# Designing an antibody Fv against cytochrome c552

## The starting design and how it sits

The target is cytochrome c552 from Roseibium sp. RKSG952, a small heme protein that carries electrons.

Target sequence: MGTIALSQADAWQGKRIALQWCASCHLVSEDQQVASDATLPSFYEISINEEWTRETLSTFLADPHPVMPDMNLTIREIADITEYIDSLPSN

The binder is an antibody Fv. Its residues carry the prefix H: (heavy chain) or L: (light chain) and are numbered straight along each chain; residues without a prefix belong to the target.

Starting design: VH: EVQLVESGGGLVKPGGSLRLSCAASGFSISSGNMNWVRQAPGKGLEWVGRISLKPQGYPTDYAAPVKGRFTISRDDSKNTLYLQMNSLKSEDTAVYYCTTDIWDIDTDRLKVYWGQGTLVTVSS VL: QSVLTQPPSVSGAPGQRVTISCTGSSSNIGGNYNIYWYQQLPGTAPKLIIYGNEPASSGVPDRFSASKSGPSASLAITGLQAEDEADYYCQSKDYSLGDGSVFGTGTKVTVL

Predicted complex (target, then binder):
């Protein structure tokens, strides 16, 4: 938990960050302008998978699989991306 | 009150086998990447291997000197990590540490917990 | 397997600044990975003090800081104190090892 002033994760910022860093490979949002790799899980598929919790997502983003290159996410960016994925429709 | 406790270390002859366990308490390992790290007496730390998260399918990775001889597994329902060591060599002599990388949602920080280690001695 | 190269030892008087280099390659530190720094006091398990240029917990003194440039990382200890005498290790992911990591060779910090 961050400070009282502005500590909450922000799904809108999470979407912006994910579109910047993740959308070249993943389907992050239906409105994204770049093509994604259909063999990789979309953020929608991740959001409905009950094994991908806030805890497992945050752990994964902090120490990502090497297939996901060039991520040096800050603590805030991890929280924001996780919040975005959590905000997506379940089922 | 977070703890990782390794067990199963001991003296074994070259070519022998040994199985280490790491019991976790005070947290659930299910959200953590689990590693084995070893330290030969008077030497530095050496990463041994890792088993990752369930939603990834529990992929494992190993350092070159142990690949093919060591197998990492985990049982999240028992909160326990395992290391099966086969075809042991004298250069495998070390203290073996269990570690976990886990995101703590209460503090929004990556935590790395370490056990106290268990000594494995491979000697003829 | 690759290792990250650290000086075997550094020393300083109380109050001085010491730095510990950690040099790797494009597959580890040169990649876009957060770097771990550990302190290991004699007879104990290592303790994470820095991850991703940030202190690992509120208990880590401000005098510890880290930076990274290309295939190299650095830990600095300012205002050196007797309790800082320990072995220090860096760690990085290394994509040649899948999800695996490599540790540095270790640096003994001696307080004069």
């Amino acid at each position: 938990m961050g400070t009282i002033a502005l500590s909450q994760a922000d799904a809108w910022q999470g979407k912006r960050i994910a579109l910047q860093w993740c959308a070249s490979c993943h389907l992050v949002s239906e409105d994204q302008q770049v093509a994604s790799d259909a063999t990789l899980p979309s953020f929608y598929e991740i959001s409905i998978n009950e094994e991908w919790t806030r805890e497992t997502l945050s752990t994964f983003l902090a120490d990502p699989h090497p297939v996901m290159p060039d991520m040096n996410l800050t603590i805030r960016e991890i929280a924001d991306i996780t919040e975005y994925i959590d905000s997506l429709p379940s089922n | 009150e977070v703890q990782l406790v390794e067990s199963g270390g001991g003296l074994v002859k070259p070519g022998g086998s040994l199985r280490l366990s790491c019991a976790a308490s005070g947290f659930s390992i299910s959200s953590g990447n689990m590693n084995w790290v070893r330290q030969a007496p008077g030497k530095g730390l050496e990463w041994v291997g890792r088993i990752s998260l369930k939603p990834q399918g529990y992929p494992t990775d190993y350092a070159a000197p142990v690949k093919g001889r060591f197998t990492i597994s985990r049982d999240d329902s028992k909160n326990t990590l395992y290391l099966q060591m086969n075809s042991l060599k004298s250069e495998d002599t070390a203290v073996y540490y269990c570690t976990t990388d886990i995101w703590d949602i209460d503090t929004d920080r990556l935590k790395v917990y370490w056990g106290q280690g268990t000594l494995v001695t491979v000697s003829s | 397997q690759s290792v990250l190269t650290q000086p075997p030892s550094v020393s300083g008087a109380p109050g001085q600044r010491v730095t510990i280099s950690c040099t790797g390659s494009s597959s580890n530190i040169g990649g876009n990975y957060n770097i771990y720094w550990y302190q290991q006091l004699p007879g104990t398990a290592p303790k994470l003090i820095i991850y991703g240029n940030e202190p690992a917990s509120s208990g880590v003194p401000d005098r510890f800081s880290a930076s990274k440039s290309g295939p190299s990382a650095s830990l600095a200890i300012t205002g050196l104190q007797a309790e800082d005498e320990a072995d220090y290790y860096c760690q990085s992911k290394d994509y040649s090892l899948g999800d695996g990591s490599v540790f540095g060779t270790g640096t003994k910090v001696t307080v004069l």

The heavy chain covers the helix around Glu55 and Thr59. H:Trp103 in CDR-H3 lies over Thr59, Ala62, Ile75 and Ile78, while in CDR-H2 H:Lys54 pairs with Glu51 and H:Arg50 with Asp63. The light chain reaches the loops: L:Lys93 pairs with Asp63, and L:Asn32 and L:Asn34 bond to Asp70 and Asn72. All structures and binding outcomes here are computed, and no experiment has tested them.

## Step 1: H:R50F, H:I102V, L:Y51F

Problem: What if H:Arg50, H:Ile102 (CDR-H3) and L:Tyr51 (framework) change together? The arginine forms a salt bridge with Asp63, the isoleucine grazes Thr59, and the tyrosine side chain hydrogen-bonds to the backbone of Ala62.

Solution: Predicted binding is essentially unchanged, and the working design stays. H:Phe50 finds no steady partner, L:Phe51 only grazes Ala62, and the pose shifts. The two lost polar contacts may contribute little here.

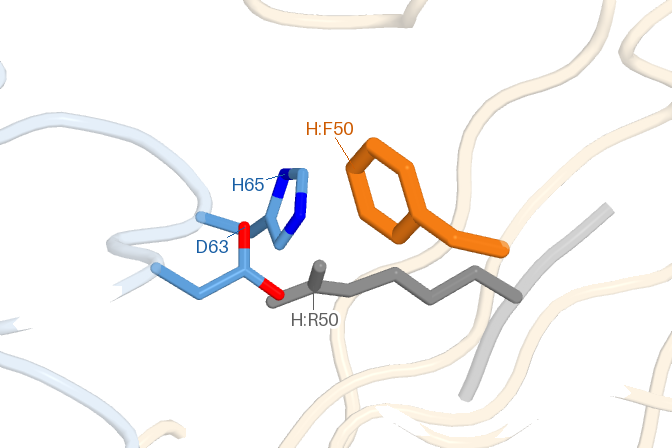
Close-up of H:R50F, with the old side chain gray, the new one orange, and target residues Asp63 and His65 blue. Only one of the repeated predictions is pictured each time, with dashes for its possible hydrogen bonds; the text counts only contacts that most of the models share.

## Step 2: H:K54N, H:L110H

Problem: Can CDR-H2 give up H:Lys54, which packs against Glu51 and forms a salt bridge with it, while H:Leu110 in CDR-H3, lightly touching Ala62, becomes histidine?

Solution: Predicted affinity decreases sharply, so neither swap is kept. The model offers no reliable placement, and new contacts cannot be read. Asparagine has no charge to offer Glu51, a likely part of the loss, though the swaps are not separated.

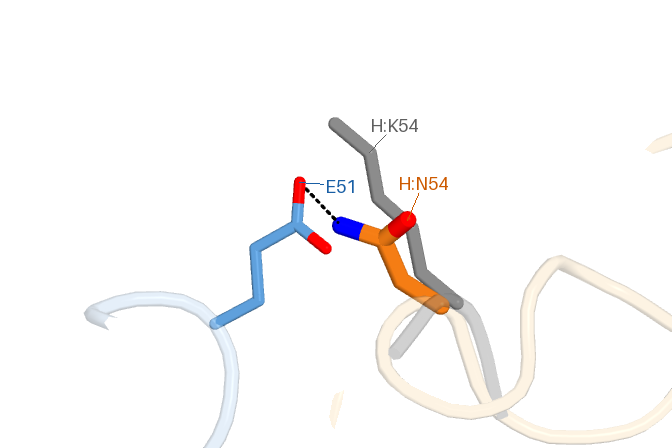
Close-up of H:K54N beside target residue Glu51.

## Step 3: H:L53V, L:N34L

Problem: How do two small changes of side chain fare? H:Leu53 in CDR-H2 packs against Thr56 and Thr59; L:Asn34 in CDR-L1 hydrogen-bonds to Asn72.

Solution: This is a much poorer predicted binder, and the working design stands. Its pose is too uncertain to show new contacts. Valine is smaller than leucine, and leucine cannot hydrogen-bond to Asn72 through its side chain; either could plausibly hurt.

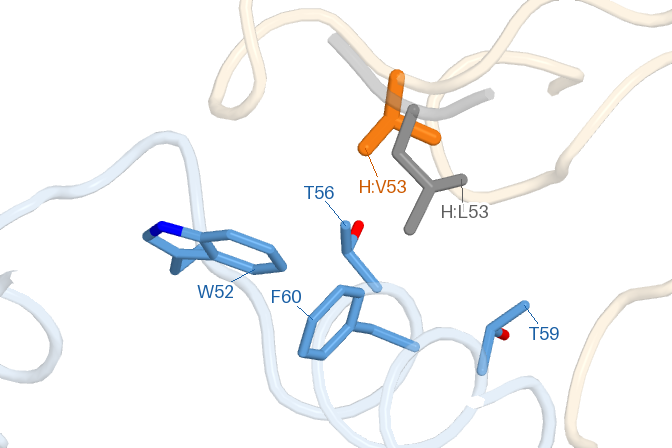
Close-up of H:L53V with target residues Trp52, Thr56, Thr59 and Phe60.

## Step 4: H:I102V, H:D106E

Problem: Does CDR-H3 respond to two conservative swaps? H:Ile102 grazes Thr59, and H:Asp106 has no steady target contact.

Solution: Predicted binding barely moves, and the working design remains. The new side chains behave like the old ones, although H:Ser31 no longer packs on Glu55 and L:Asn32 loses its bond to the backbone of Asp70. Both swaps preserve chemical character, which probably explains the small effect.

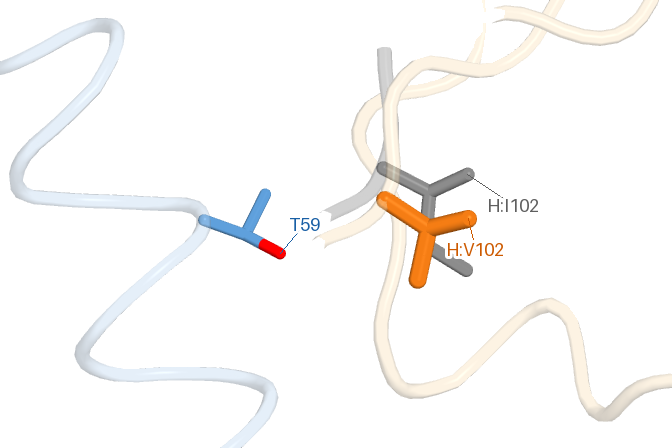
Close-up of H:I102V with target residue Thr59.

## Step 5: H:S30R, L:Y51T, L:K93G

Problem: What follows when three sites change at once? H:Ser30 in CDR-H1 lightly touches Thr56, and L:Tyr51 bonds to the backbone of Ala62. L:Lys93 in CDR-L3 forms a salt bridge with Asp63 and bonds to the backbone of Pro64.

Solution: The variant is expected to be a far weaker binder and is set aside. No trustworthy pose emerges. Glycine has no side chain with which to answer Asp63, a likely contributor among the three.

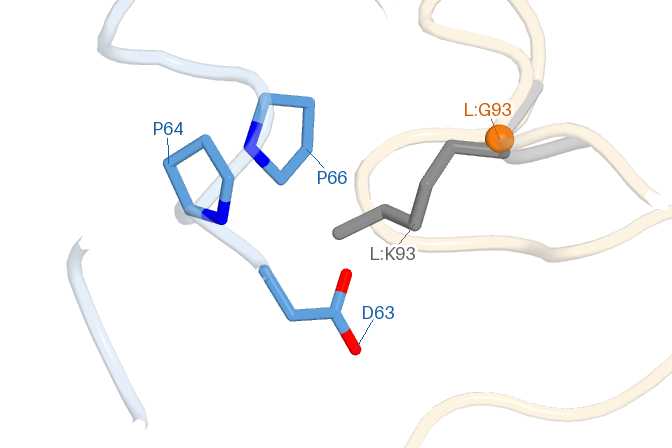
Close-up of L:K93G, the variant laid onto the earlier design's pose, with target residues Asp63, Pro64 and Pro66.

## Step 6: H:G32N, H:Q56H, L:D99N

Problem: Can three loops change together? H:Gly32 in CDR-H1 sits lightly by Thr59, H:Gln56 in CDR-H2 packs against Trp52 and Phe60, and L:Asp99 in CDR-L3 packs against His65 and Pro66.

Solution: Predicted binding is heavily reduced; the working design is retained. The contacts cannot be read with confidence. One possible cause is the side chain added at H:32, where glycine takes up almost no room.

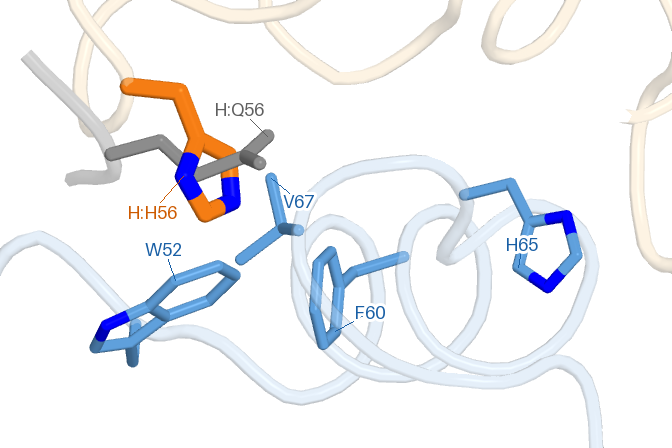
Close-up of H:Q56H with target residues Trp52, Phe60, His65 and Val67.

## Step 7: H:S31L, H:W103M

Problem: How much depends on the big tryptophan? H:Trp103 packs against Ser58, Thr59, Ala62, Ile75 and Ile78, and its backbone bonds to Thr59. H:Ser31 in CDR-H1 packs on Glu55 and also makes a backbone bond to Thr59.

Solution: Surprisingly little, by prediction: affinity is about level, and the working design stays. H:Met103 packs only on Ser58 and Ile75, but both backbone bonds survive. Methionine is still hydrophobic, which may be enough here.

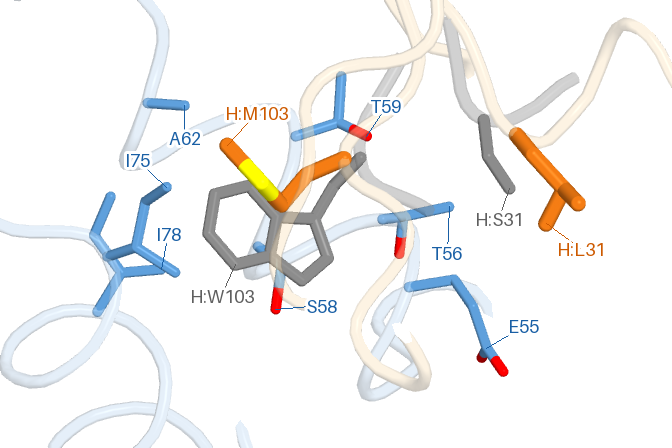
Close-up of H:W103M and H:S31L with target residues Glu55, Thr56, Ser58, Thr59, Ala62, Ile75 and Ile78.

## Step 8: H:L53Y, L:N34Y

Problem: Would tyrosine suit both H:Leu53, packed on Thr56 and Thr59, and L:Asn34, bonded to Asn72?

Solution: It makes a poorer predicted binder, and the working design is unaltered. With no dependable pose, the contacts do not explain the drop, nor do they show which tyrosine matters.

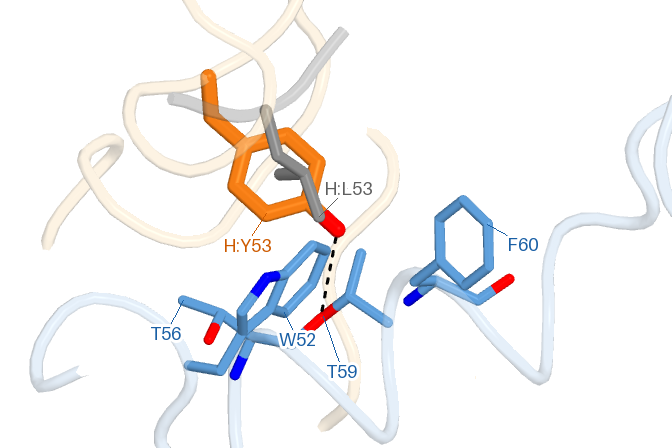
Close-up of H:L53Y with target residues Trp52, Thr56, Thr59 and Phe60.

## Step 9: H:G32L, L:Y51H

Problem: What happens when H:Gly32, beside Thr59, gains a leucine side chain while L:Tyr51, bonded to the backbone of Ala62, becomes histidine?

Solution: Predicted affinity falls a long way, and both swaps are dropped. The model does not settle on an interface. Extra bulk at H:32 is again a reasonable suspect, but not an isolated one.

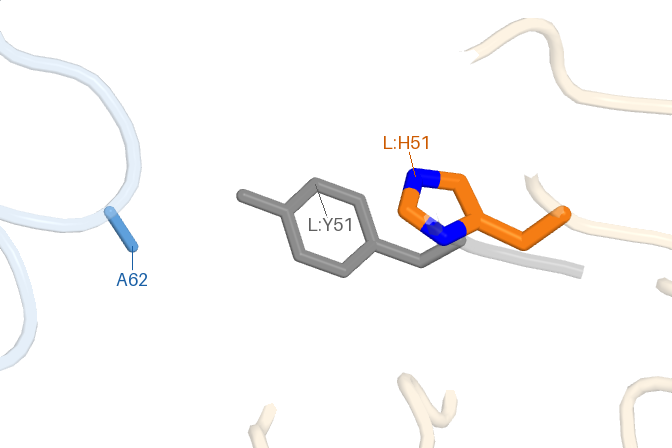
Close-up of L:Y51H with target residue Ala62.

## Step 10: H:L53F, H:P55A, L:K93R

Problem: Can aromatic bulk replace H:Leu53 on Thr56 and Thr59, while H:Pro55, packed on Glu51 and Trp52, is trimmed and L:Lys93, paired with Asp63, becomes arginine?

Solution: Predicted binding is improved, and all three swaps enter the working design. H:Phe53 now also reaches Trp52 and Phe60, H:Ala55 keeps its neighbors, and L:Arg93 keeps the salt bridge and the bond to Pro64's backbone. The wider aromatic contact probably helps, though credit is shared.

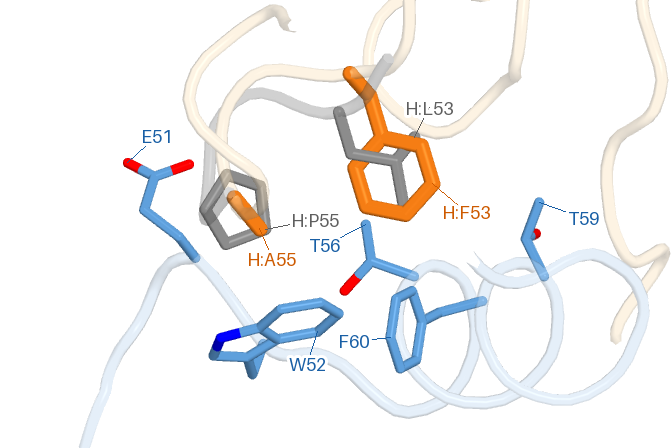
Close-up of H:L53F and H:P55A with target residues Glu51, Trp52, Thr56, Thr59 and Phe60.

## Step 11: H:S31Q, L:R93E

Problem: What if the charge at L:93 is reversed? L:Arg93 forms a salt bridge with Asp63, and H:Ser31, also swapped, packs on Glu55 with a backbone bond to Thr59.

Solution: A much weaker binder is expected, so the working design holds. No firm pose is found. Glutamate would probably repel Asp63, although H:S31Q is not ruled out as a cause.

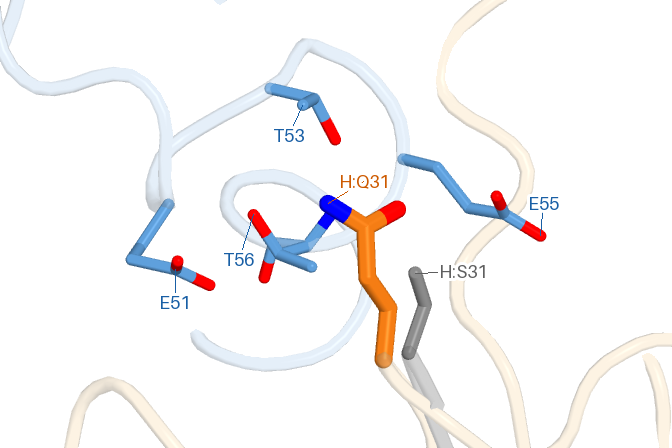
Close-up of H:S31Q, the variant laid onto the earlier design's pose, with target residues Glu51, Thr53, Glu55 and Thr56.

## Step 12: H:S52R, H:I102L

Problem: Can a long, charged side chain serve at H:Ser52 in CDR-H2, which merely brushes His65? H:Ile102, packed on Glu55, becomes leucine alongside it.

Solution: Predicted affinity increases greatly, and both swaps are carried forward. H:Arg52 forms a salt bridge with Asp63, bonds to the backbone of Asp63 and Pro64, and packs on His65. H:Leu102 makes only light contact. The new positive charge beside Asp63 is the likelier source of the gain.

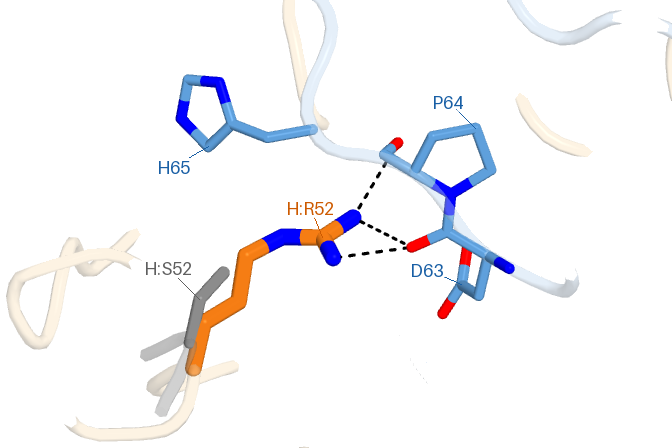
Close-up of H:S52R with target residues Asp63, Pro64 and His65.

## Step 13: H:R52K, H:F53L, L:R93S

Problem: Is positive charge alone enough at H:52? H:Arg52 has its salt bridge, backbone bonds and His65 contact; H:Phe53 packs on Trp52, Thr56 and Thr59; L:Arg93 pairs with Asp63.

Solution: Predicted binding is severely reduced, leaving the working design in place. H:Lys52 keeps only the salt bridge, H:Leu53 loses Trp52, and L:Ser93 has no steady contact. Fewer polar contacts around Asp63 probably contribute, but the three effects are tangled.

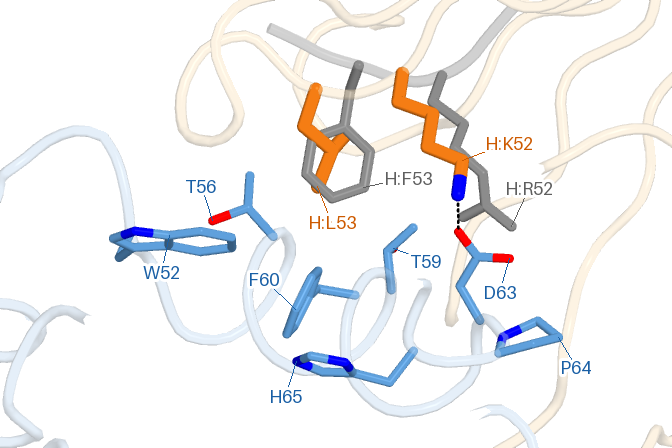
Close-up of H:F53L and H:R52K with target residues Trp52, Thr56, Thr59, Phe60, Asp63, Pro64 and His65.

## Step 14: L:N34Q, L:D99N

Problem: Can L:Asn34, bonded to Asn72 and to the backbone of Leu73, be lengthened while L:Asp99, packed on Pro66, loses its charge?

Solution: The result is a far poorer predicted binder, and neither swap is adopted. Yet L:Gln34 still bonds to Asn72 and Leu73, and L:Asn99 still packs on Pro66. H:Arg52 loses its bond to Pro64's backbone, but the contacts do not account for so large a fall.

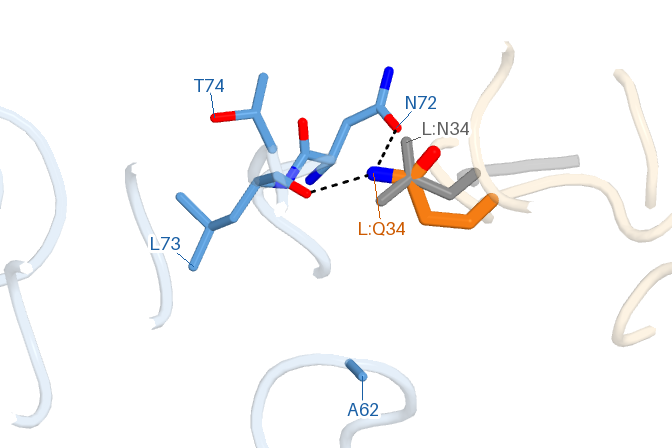
Close-up of L:N34Q with target residues Ala62, Asn72, Leu73 and Thr74.

## Step 15: H:I105E, L:N32Y

Problem: Do extra contacts bring a gain? H:Ile105 in CDR-H3 packs on Arg54 and Glu55, while L:Asn32 in CDR-L1 lightly touches Asp70, Met71 and Asn72.

Solution: Predicted binding is reduced, and the working design is kept. L:Tyr32 packs on all three loop residues, and H:Glu105 bonds to Glu55's backbone. A second negative charge near Glu55 may cost more than these contacts return.

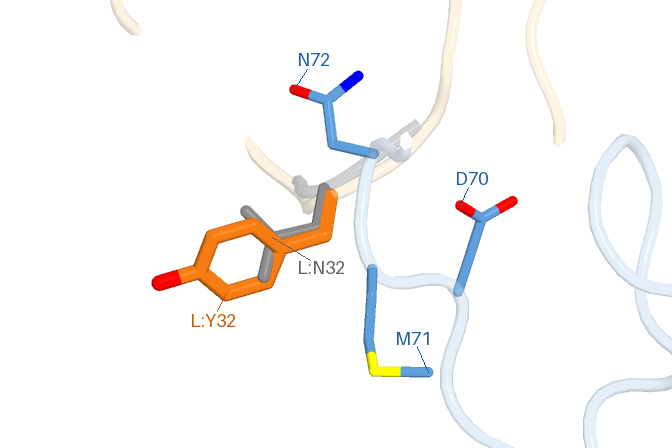
Close-up of L:N32Y with target residues Asp70, Met71 and Asn72.

## Step 16: H:R52N, H:D101S, L:D99T

Problem: What if H:Arg52 gives up its charge near Asp63, as H:Asp101, a like charge close to Asp63, and L:Asp99, packed on Pro66, change too?

Solution: This is expected to be a weaker binder, and the working design persists. H:Asn52 only grazes His65. H:Arg50 picks up a salt bridge with Asp63, but evidently without making up the difference. Losing the contacts of H:Arg52 is the likeliest cause, though not a proven one.

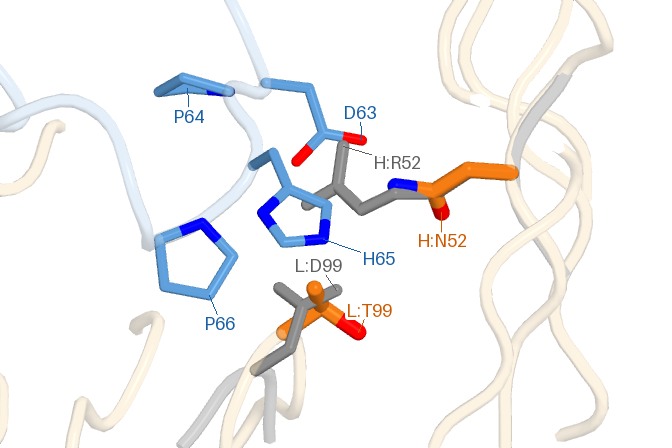
Close-up of H:R52N and L:D99T with target residues Asp63, Pro64, His65 and Pro66.

## Step 17: H:D101S, H:R109Y

Problem: How does H:D101S fare with H:R109Y instead? H:Asp101 sits near the like-charged Asp63, and H:Arg109, also in CDR-H3, packs on Ile75.

Solution: Predicted affinity increases, and both swaps join the working design. H:Ser101 lightly touches Thr59, H:Tyr109 still packs on Ile75, and L:Glu54 gains a bond to Ile75's backbone. Relief of repulsion at Asp63 and an aromatic ring on Ile75 are both plausible reasons.

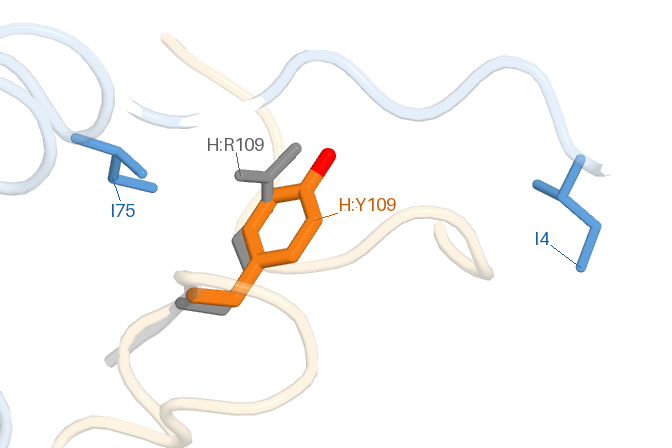
Close-up of H:R109Y with target residues Ile4 and Ile75.

## The final design

The working design after this step is the best overall, and a far better predicted binder than the start. It carries H:S52R, H:L53F, H:P55A, H:D101S, H:I102L, H:R109Y and L:K93R.

Final design: VH: EVQLVESGGGLVKPGGSLRLSCAASGFSISSGNMNWVRQAPGKGLEWVGRIRFKAQGYPTDYAAPVKGRFTISRDDSKNTLYLQMNSLKSEDTAVYYCTTSLWDIDTDYLKVYWGQGTLVTVSS VL: QSVLTQPPSVSGAPGQRVTISCTGSSSNIGGNYNIYWYQQLPGTAPKLIIYGNEPASSGVPDRFSASKSGPSASLAITGLQAEDEADYYCQSRDYSLGDGSVFGTGTKVTVL

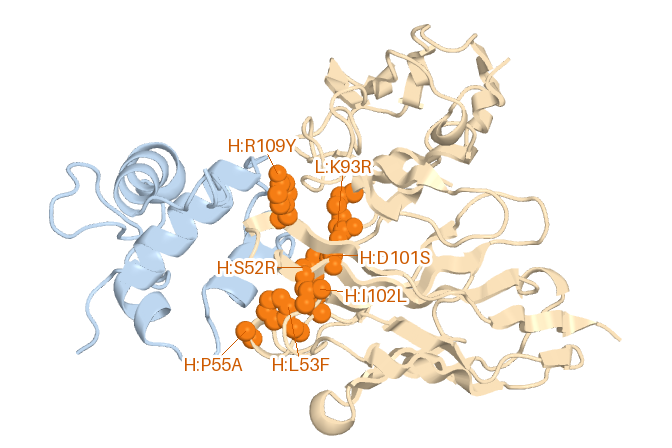
The whole final complex, target pale blue and binder pale orange, with side chains that differ from the start shown as orange spheres.

## What this target wants from a binder

The predictions favor positive charge around Asp63. Arginine at H:52 appears in the largest gain, and lysine or asparagine there appears only in weaker variants. L:93 seems to want lysine or arginine: glycine, glutamate and serine all accompany large losses. H:50 looks less demanding. H:Lys54 facing Glu51 is worth keeping.

Against Trp52, Thr56 and Thr59, phenylalanine at H:53 is the favored choice, while valine, tyrosine and a return to leucine all sit in losing combinations. A hydrophobic residue suits H:103, where even methionine is tolerated, and tyrosine works at H:109 on Ile75.

On the loops, asparagine at L:34 is best left alone, since leucine, tyrosine and glutamine all coincide with losses. L:Asp99 also looks worth keeping. At L:51, phenylalanine passes, but threonine and histidine appear in poor variants.

Avoid adding negative charge near Asp63 or Glu55, and avoid side chains at H:Gly32. Most of these swaps were made in company, so each lesson is a lead to test singly, not a settled rule.